# A helical minibinder on the surface of RecX

## The starting complex

The starting design was a 63-residue minibinder that laid two helices against the bacterial regulatory protein RecX.

Target sequence: MVRKPDGTPQGALRAALKFLGYCPRSEAEVQAKLKQLAFPQNIIETTLEKLRSLNLLNDETFARNWILGRVEGRGYGPLRVERELRQKGIAQAVIRQVMGETFGQGEGKEKARTLLERRFRGKDLGDRKVLHRAIAFLQRRGYRDSVIGEILSDSRKFFFE

Starting design: MKKPKKDKEFTKEQRKQAMKLMKQLYKKFKSDPDAKELVKFVKPILRRFAKKTGDKEILKIIE

The predicted pose of the binder on its target:
């Protein structure tokens, strides 16, 4: 019988706090966890309200921390970070706000350039195979093709001049 | 050479920020008789985090 949820507000709070204790979670993730554990809808709603009031759920904060870790830690670009935040259930308005704060106009271009220089240092970007690998590398990290094109165009002009 | 651990979804600093809120909750409610449930659930979470990270301040708080 140890696997049955008790179905009470106390049980829902305990489960949510345990879930939050492993790592930061979006509100949608906590809601999904409580649904998975079969808590009634009214208890789920009450639990989410309590967690918000305690400032343990804040999707803006979650999204900012997510973006920071992905951009600074993994070099991800705007397309990938936006997709990941949608997968976490973050509302589109929140995603748009945080993306604007992080990438603005061209912040992603400079970060992509740095990644390219670090990963392909000593490699000949005039070589078609190297060029294709560089394009794929930046695409996988979620940079727009227009940004990739600008970076590689600038780099090829520098080398051939 | 040790094999590096798999990258985590969040950095240590970001996880520490989330745990800071649980510390604040514990401090605020540890003496409140109406909040015994909250304290009961938060304390083991803080203990586990403190042992994992070596954060002696947290251990002092929950004693």

Near the beginning of binder helix 1, F10 rested against target C23, P24, F62 and W66, while the binder's E9 formed a salt bridge with target K88. Further along, binder M22, L25 and F29 covered a hydrophobic patch made of target L17, L20, L54 and L56. From helix 2, F41 lay across target Q10, L13, R14 and L17, flanked by binder L38 and I45.

All structures and binding effects described here were computed, and however plausible, none was measured. Each candidate was made from, and compared with, the parent sequence, meaning the best design up to that point.

## Contacts along helix 1

The first candidate combined M19E and L25F, and its predicted affinity was lower. Binder M19 had only grazed target G21, whereas L25 had lain against target L54 and L56. No reliable binding pose emerged, so either the new charge or the bulkier ring could have been responsible.

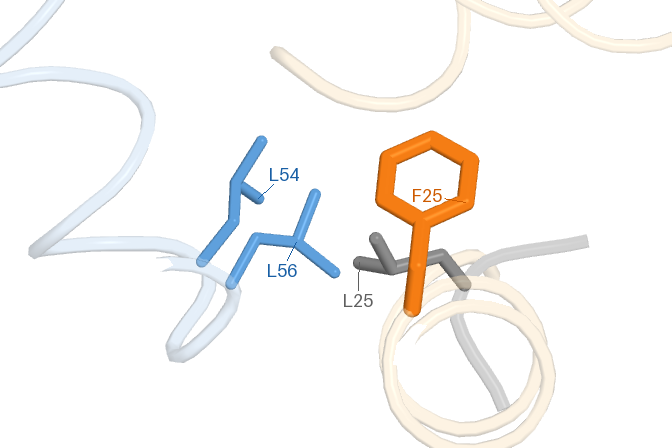
The L25F substitution beside target L54 and L56, with the old side chain in gray, the new one in orange and target residues in blue. Each close-up shows one of several predicted models, with close polar atoms joined by dashes; only those that persist from model to model count as bonds in the text.

With F10L, L21F and V42G together, predicted affinity fell sharply, and again the binder could not be placed with confidence. Binder L21 and V42 had made only marginal contact, but F10 had spanned target C23, P24, F62 and W66. Losing that ring was a plausible cause, although glycine could also have destabilized helix 2.

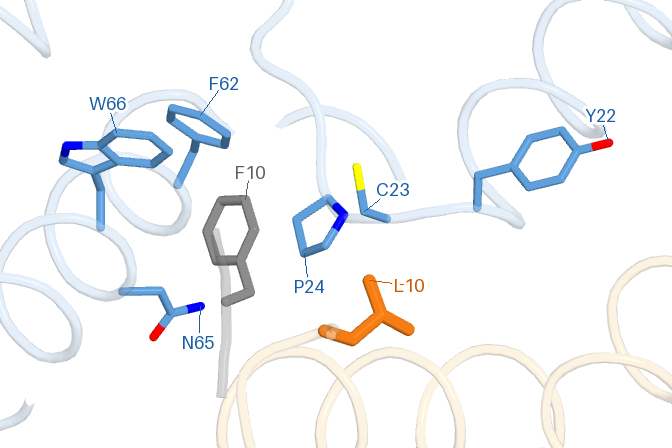
F10L, with the variant laid onto the earlier pose, near target C23, P24, F62 and W66.

Pairing F10W with M22V also gave a lower predicted affinity and no dependable pose. Binder M22 had reached target L17, L20 and L56. Valine is shorter and less suited to a helix, so it may have covered these leucines poorly, but this candidate could not separate the two substitutions.

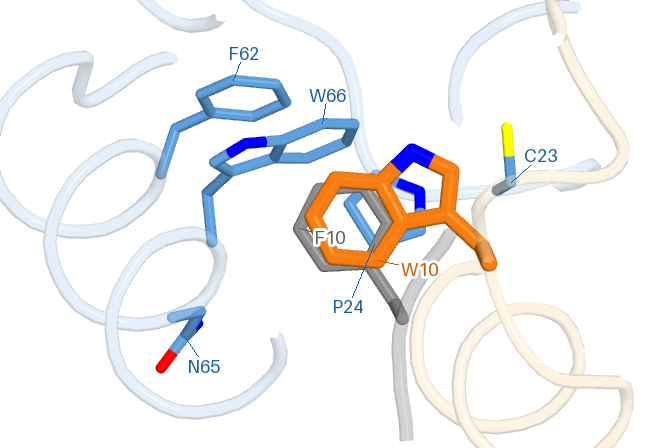
F10W among target C23, P24, F62, N65 and W66.

When F10W was combined with A18G, predicted affinity was higher. The larger indole kept the phenylalanine's contacts and extended to target N65. Binder position 18 went from brushing target P24 to brushing L20, and binder E9 came near the like-charged target E29. Neither substitution was isolated, but the result made M22V the likelier liability in the preceding candidate. F10W and A18G entered the parent sequence.

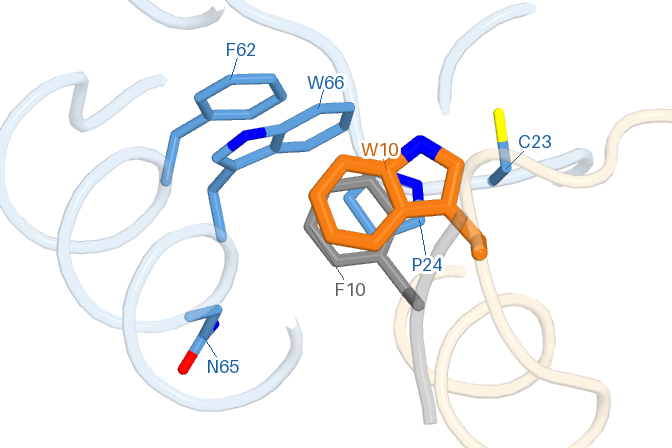
F10W in the candidate carrying A18G, with target C23, P24, F62, N65 and W66.

## The leucine-rich face

F29V and F41R together produced a much lower predicted affinity. Binder F29 had rested on target L54, and F41 on target Q10, L13, R14 and L17. Arginine would bring a positive charge to two leucines and another arginine, an unfavorable setting, but without a trustworthy pose this explanation remained an inference.

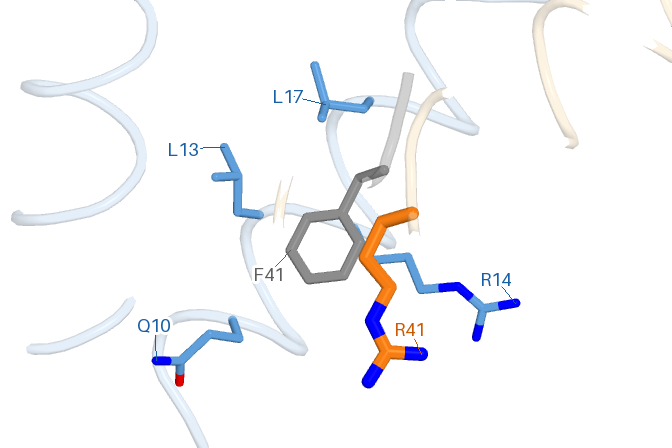
F41R near target Q10, L13, R14 and L17.

F29H alone left predicted affinity essentially unchanged. The histidine made no persistent contact with the target, so the phenylalanine's contact with target L54 appeared dispensable in this parent. That pointed to F41R as the more probable cause of the previous loss.

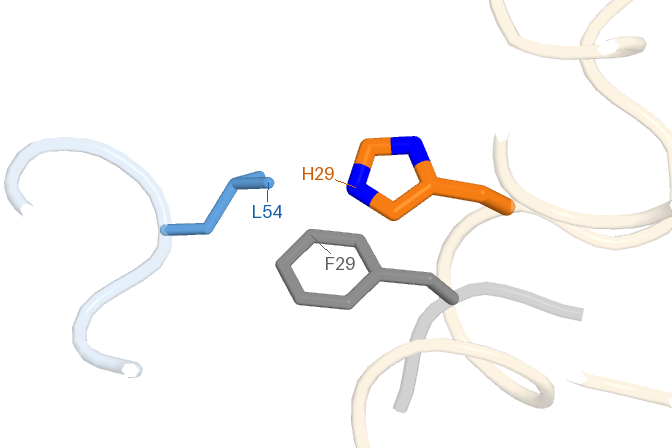
F29H beside target L54.

A candidate carrying W10G, M22W and F29V had a far lower predicted affinity and could not be positioned reliably. Glycine removed the ring that had covered the target surface from C23 and P24 to W66, while tryptophan added bulk where methionine had met target L17 and L20. Either could have disrupted binding, and a share for F29V could not be excluded.

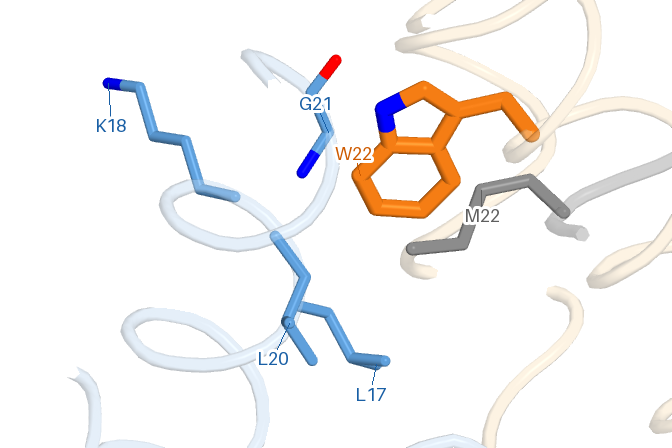
M22W near target L17, K18, L20 and G21.

The combination of L25A and F29Y made little difference to predicted affinity. Alanine still touched target L56, as leucine had, and tyrosine preserved the aromatic contact with target L54. A small side chain thus seemed sufficient at binder position 25. The parent sequence was retained.

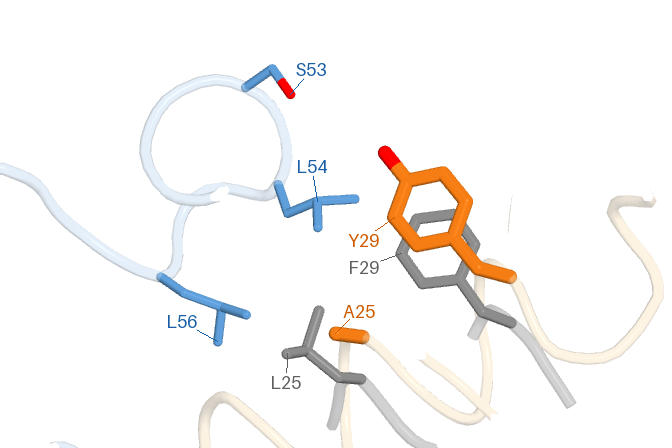
L25A and F29Y beside target S53, L54 and L56.

Shortening a helix 2 side chain by I45V lowered predicted affinity. Valine kept the contact with target L17 and added K18, and binder F49 settled against target G21 and Y22. However, binder E37 no longer lay against target Q10, and binder F41 lost target L13. The smaller residue may have let the helix settle differently, at the expense of its other end.

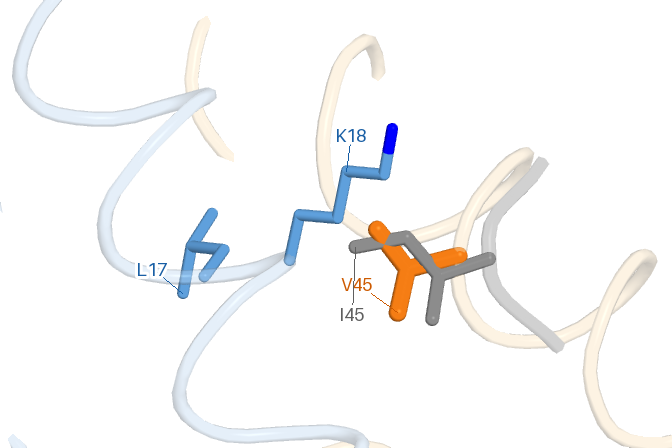
I45V with target L17 and K18.

## The target's P24 loop and the helix before it

Q14R, also made alone, raised predicted affinity. The glutamine had only skimmed target P24, N65 and G69. Arginine lay along target C23, P24 and W66 and hydrogen-bonded to the backbone of P24, a role suited to its long aliphatic stem and hydrogen-donating tip.

The pose shifted as well. Binder W10 gained target G69 and R70, and binder R15 formed a hydrogen bond with target Y22. Binder E9 lost its contacts with target W66 and R70 but also left the like-charged E29. These changes apparently outweighed the new arginine's proximity to positively charged target K88, and Q14R was carried forward.

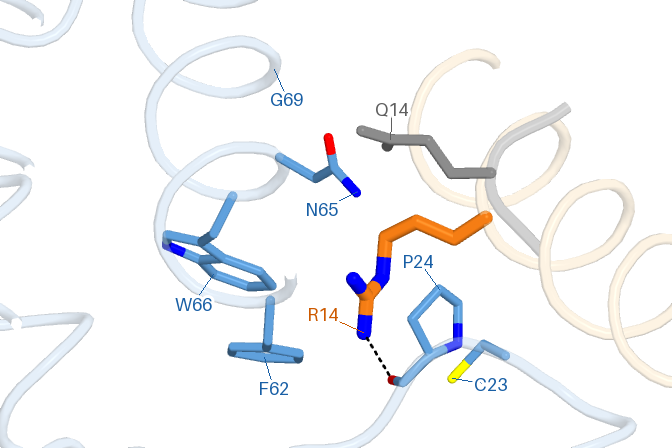
Q14R among target C23, P24, F62, N65, W66 and G69.

Predicted affinity was higher again with L25A, A35D and I45L. Alanine 25 stayed on target L56, and the aspartate gave a previously unengaged binder loop position a salt bridge with target K50. Leucine 45 kept target K18 but not L17. Elsewhere, binder L21 gained target P24, binder M22 gained target L17, and binder K28 hydrogen-bonded to the backbone of target L54, while a few contacts lapsed, including the hydrogen bond to target Y22. The salt bridge was an appealing explanation, but credit could not be divided. All three substitutions joined the parent sequence.

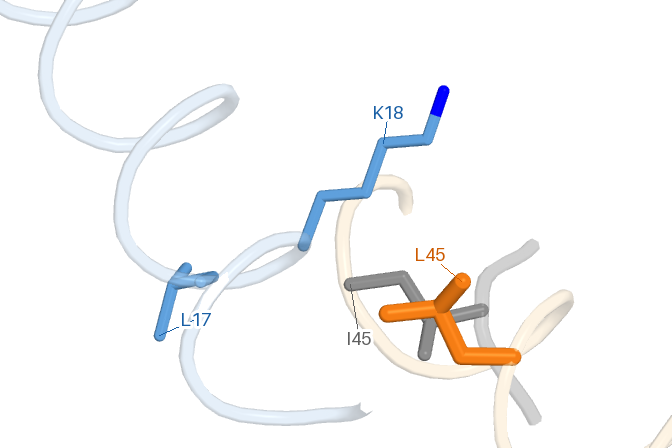
I45L with target L17 and K18.

The single substitution L21W sharply reduced predicted affinity. Tryptophan retained the leucine's contacts with target P24 and L56 and added L20. Yet binder M22 lost target G21, and binder F41 lost target Q10 and L17. The bulky ring probably wedged the binder away from its other contacts.

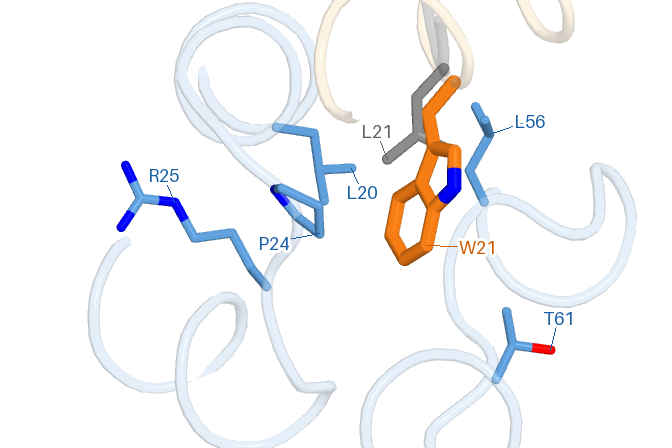
L21W near target L20, P24, R25, L56 and T61.

R14I, M19H and F41I together likewise gave a much lower predicted affinity. Isoleucine 14 touched only target P24 and could not supply the arginine's side-chain hydrogen bond. Histidine 19 made weaker contact with target G21, and isoleucine 41 fell short of target Q10. Binder W10 also lost target W66 and R70. Both ends of the interface had thinned, and new contacts from binder F49 evidently did not compensate.

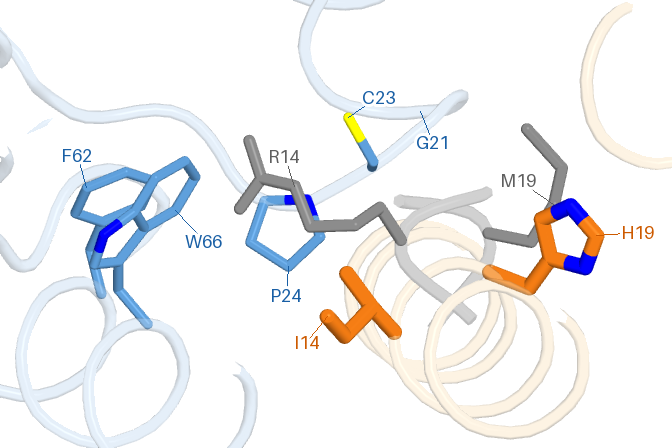
R14I and M19H beside target G21, C23, P24, F62 and W66.

For R15K, Q17E and G18M, the predicted affinity was lower. Lysine lacked the hydrogen bond that binder R15 had made to the backbone of target G21, and glutamate gave up the glutamine's contact with target P24. Methionine reached target L20 from a position where glycine had lain close to the target. The pose moved, separating binder W10 from target R70 and binder R14 from target C23. The added bulk may have displaced the helix, though the lost contacts of positions 15 and 17 could equally have mattered.

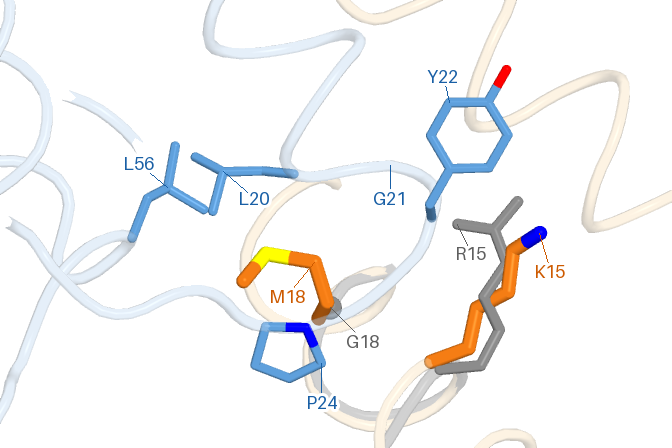
G18M and R15K, with the old binder laid onto the new pose, near target L20, G21, Y22, P24 and L56.

## The rim and the leucine patch

Introducing K3W, Q17Y and D35W brought a steep drop in predicted affinity, with no credible pose. Binder K3 had made only glancing contact with target R74, but Q17 had rested on target P24 and D35 had paired with target K50. Large aromatic residues removed that salt bridge and may have crowded the interface.

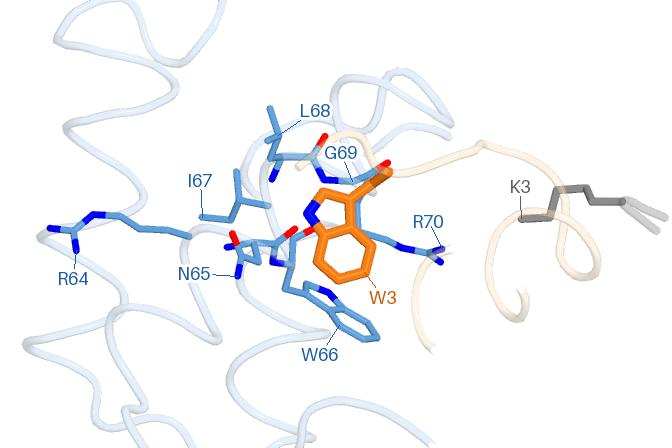
K3W, with the variant laid onto the earlier pose, near target R64, W66, G69 and R70.

Predicted affinity was also far lower for K3E with L38I. Glutamate 3 found no stable partner, while isoleucine 38 kept target L13 and added target R14. Binder L21 lost target L56, binder K28 lost its hydrogen bond to target L54, and binder F41 lost target Q10. Branching close to the backbone may have altered how helix 2 sat, but the contacts did not clearly explain so large an effect.

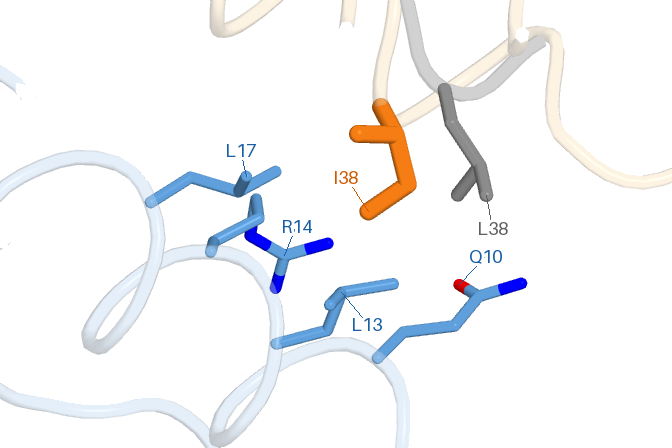
L38I with target Q10, L13, R14 and L17.

Reversing a charge with K6E left predicted affinity about where it had been. The lysine's contact with target R74 became a salt bridge, and binder E37 gained a hydrogen bond to target Q10. Charge pairs at an exposed edge compete with water, which may explain the lack of benefit. The substitution was not kept.

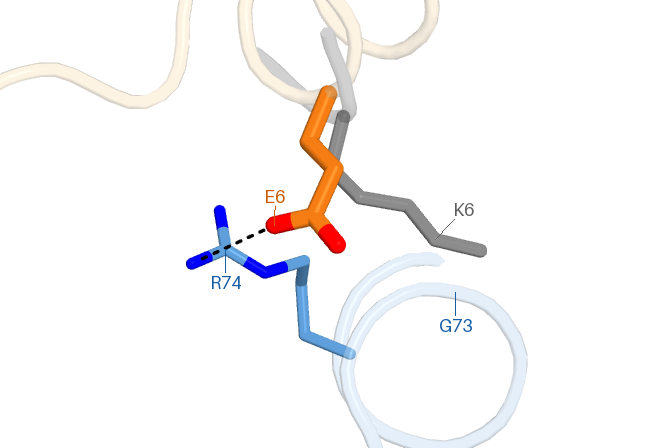
K6E beside target G73 and R74.

M22F and K40R together lowered predicted affinity greatly. Phenylalanine kept the methionine's contacts with target L17, L20 and G21 and added L56, but binder L21 lost target L56 and binder K28 lost target L54. Arginine 40, replacing a lysine that had grazed target Q10, approached the like-charged target R14, although binder E37 formed a salt bridge with that residue. Crowding by the ring and charge repulsion were both plausible causes.

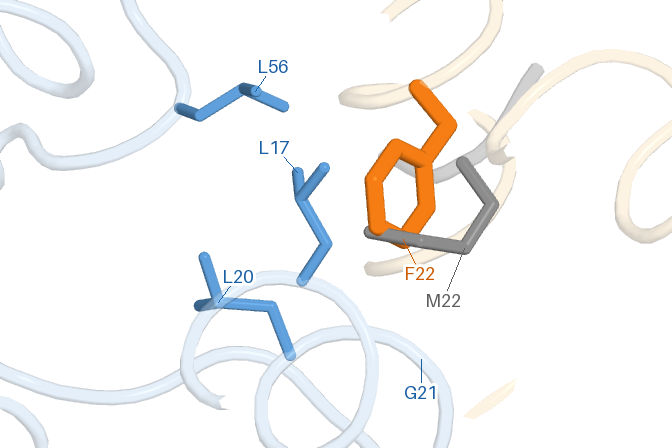
M22F among target L17, L20, G21 and L56.

## The resulting interface

The best design carried F10W, Q14R, A18G, L25A, A35D and I45L. Its predicted affinity was far higher than that of the starting design, and its interface was modelled with confidence.

Final design: MKKPKKDKEWTKERRKQGMKLMKQAYKKFKSDPDDKELVKFVKPLLRRFAKKTGDKEILKIIE

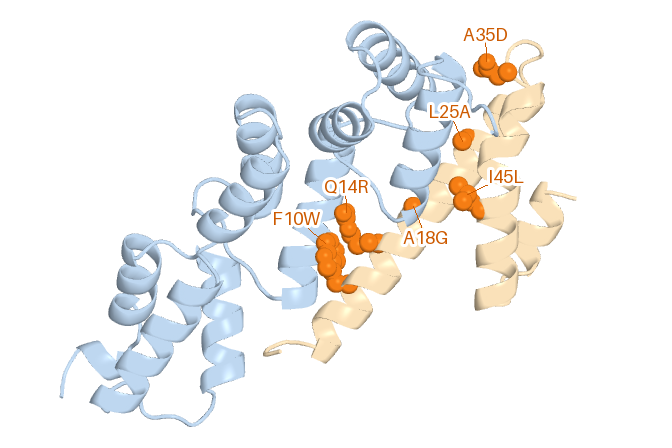
The whole final complex, with the target in pale blue, the binder in pale orange and side chains that differ from the start as orange spheres.

The predictions favored a binder that held two regions of RecX at once. Around target P24 and W66, they favored a large aromatic residue at binder position 10 and arginine at 14, which offered both a long contact surface and a hydrogen bond to the target backbone. Binder R15 and Q17 extended this contact to target G21, Y22 and P24. On the leucine-rich face, they favored leucine at 21, flexible methionine at 22 and phenylalanine at 41, supported by leucines at 38 and 45. Glycine at 18, alanine at 25 and an aspartate at 35 facing target K50 belonged to the best design, though none was tested alone. Binder positions 6 and 29 tolerated some change.

The clearest substitutions to avoid were tryptophan at 21 and valine at 45, each of which lowered predicted affinity by itself. Combined substitutions also argued, less directly, against shrinking position 10, replacing M22 or F41, and placing further positive charge near target R14. Added local contact often came with lower predicted affinity when it cost the binder its fit elsewhere.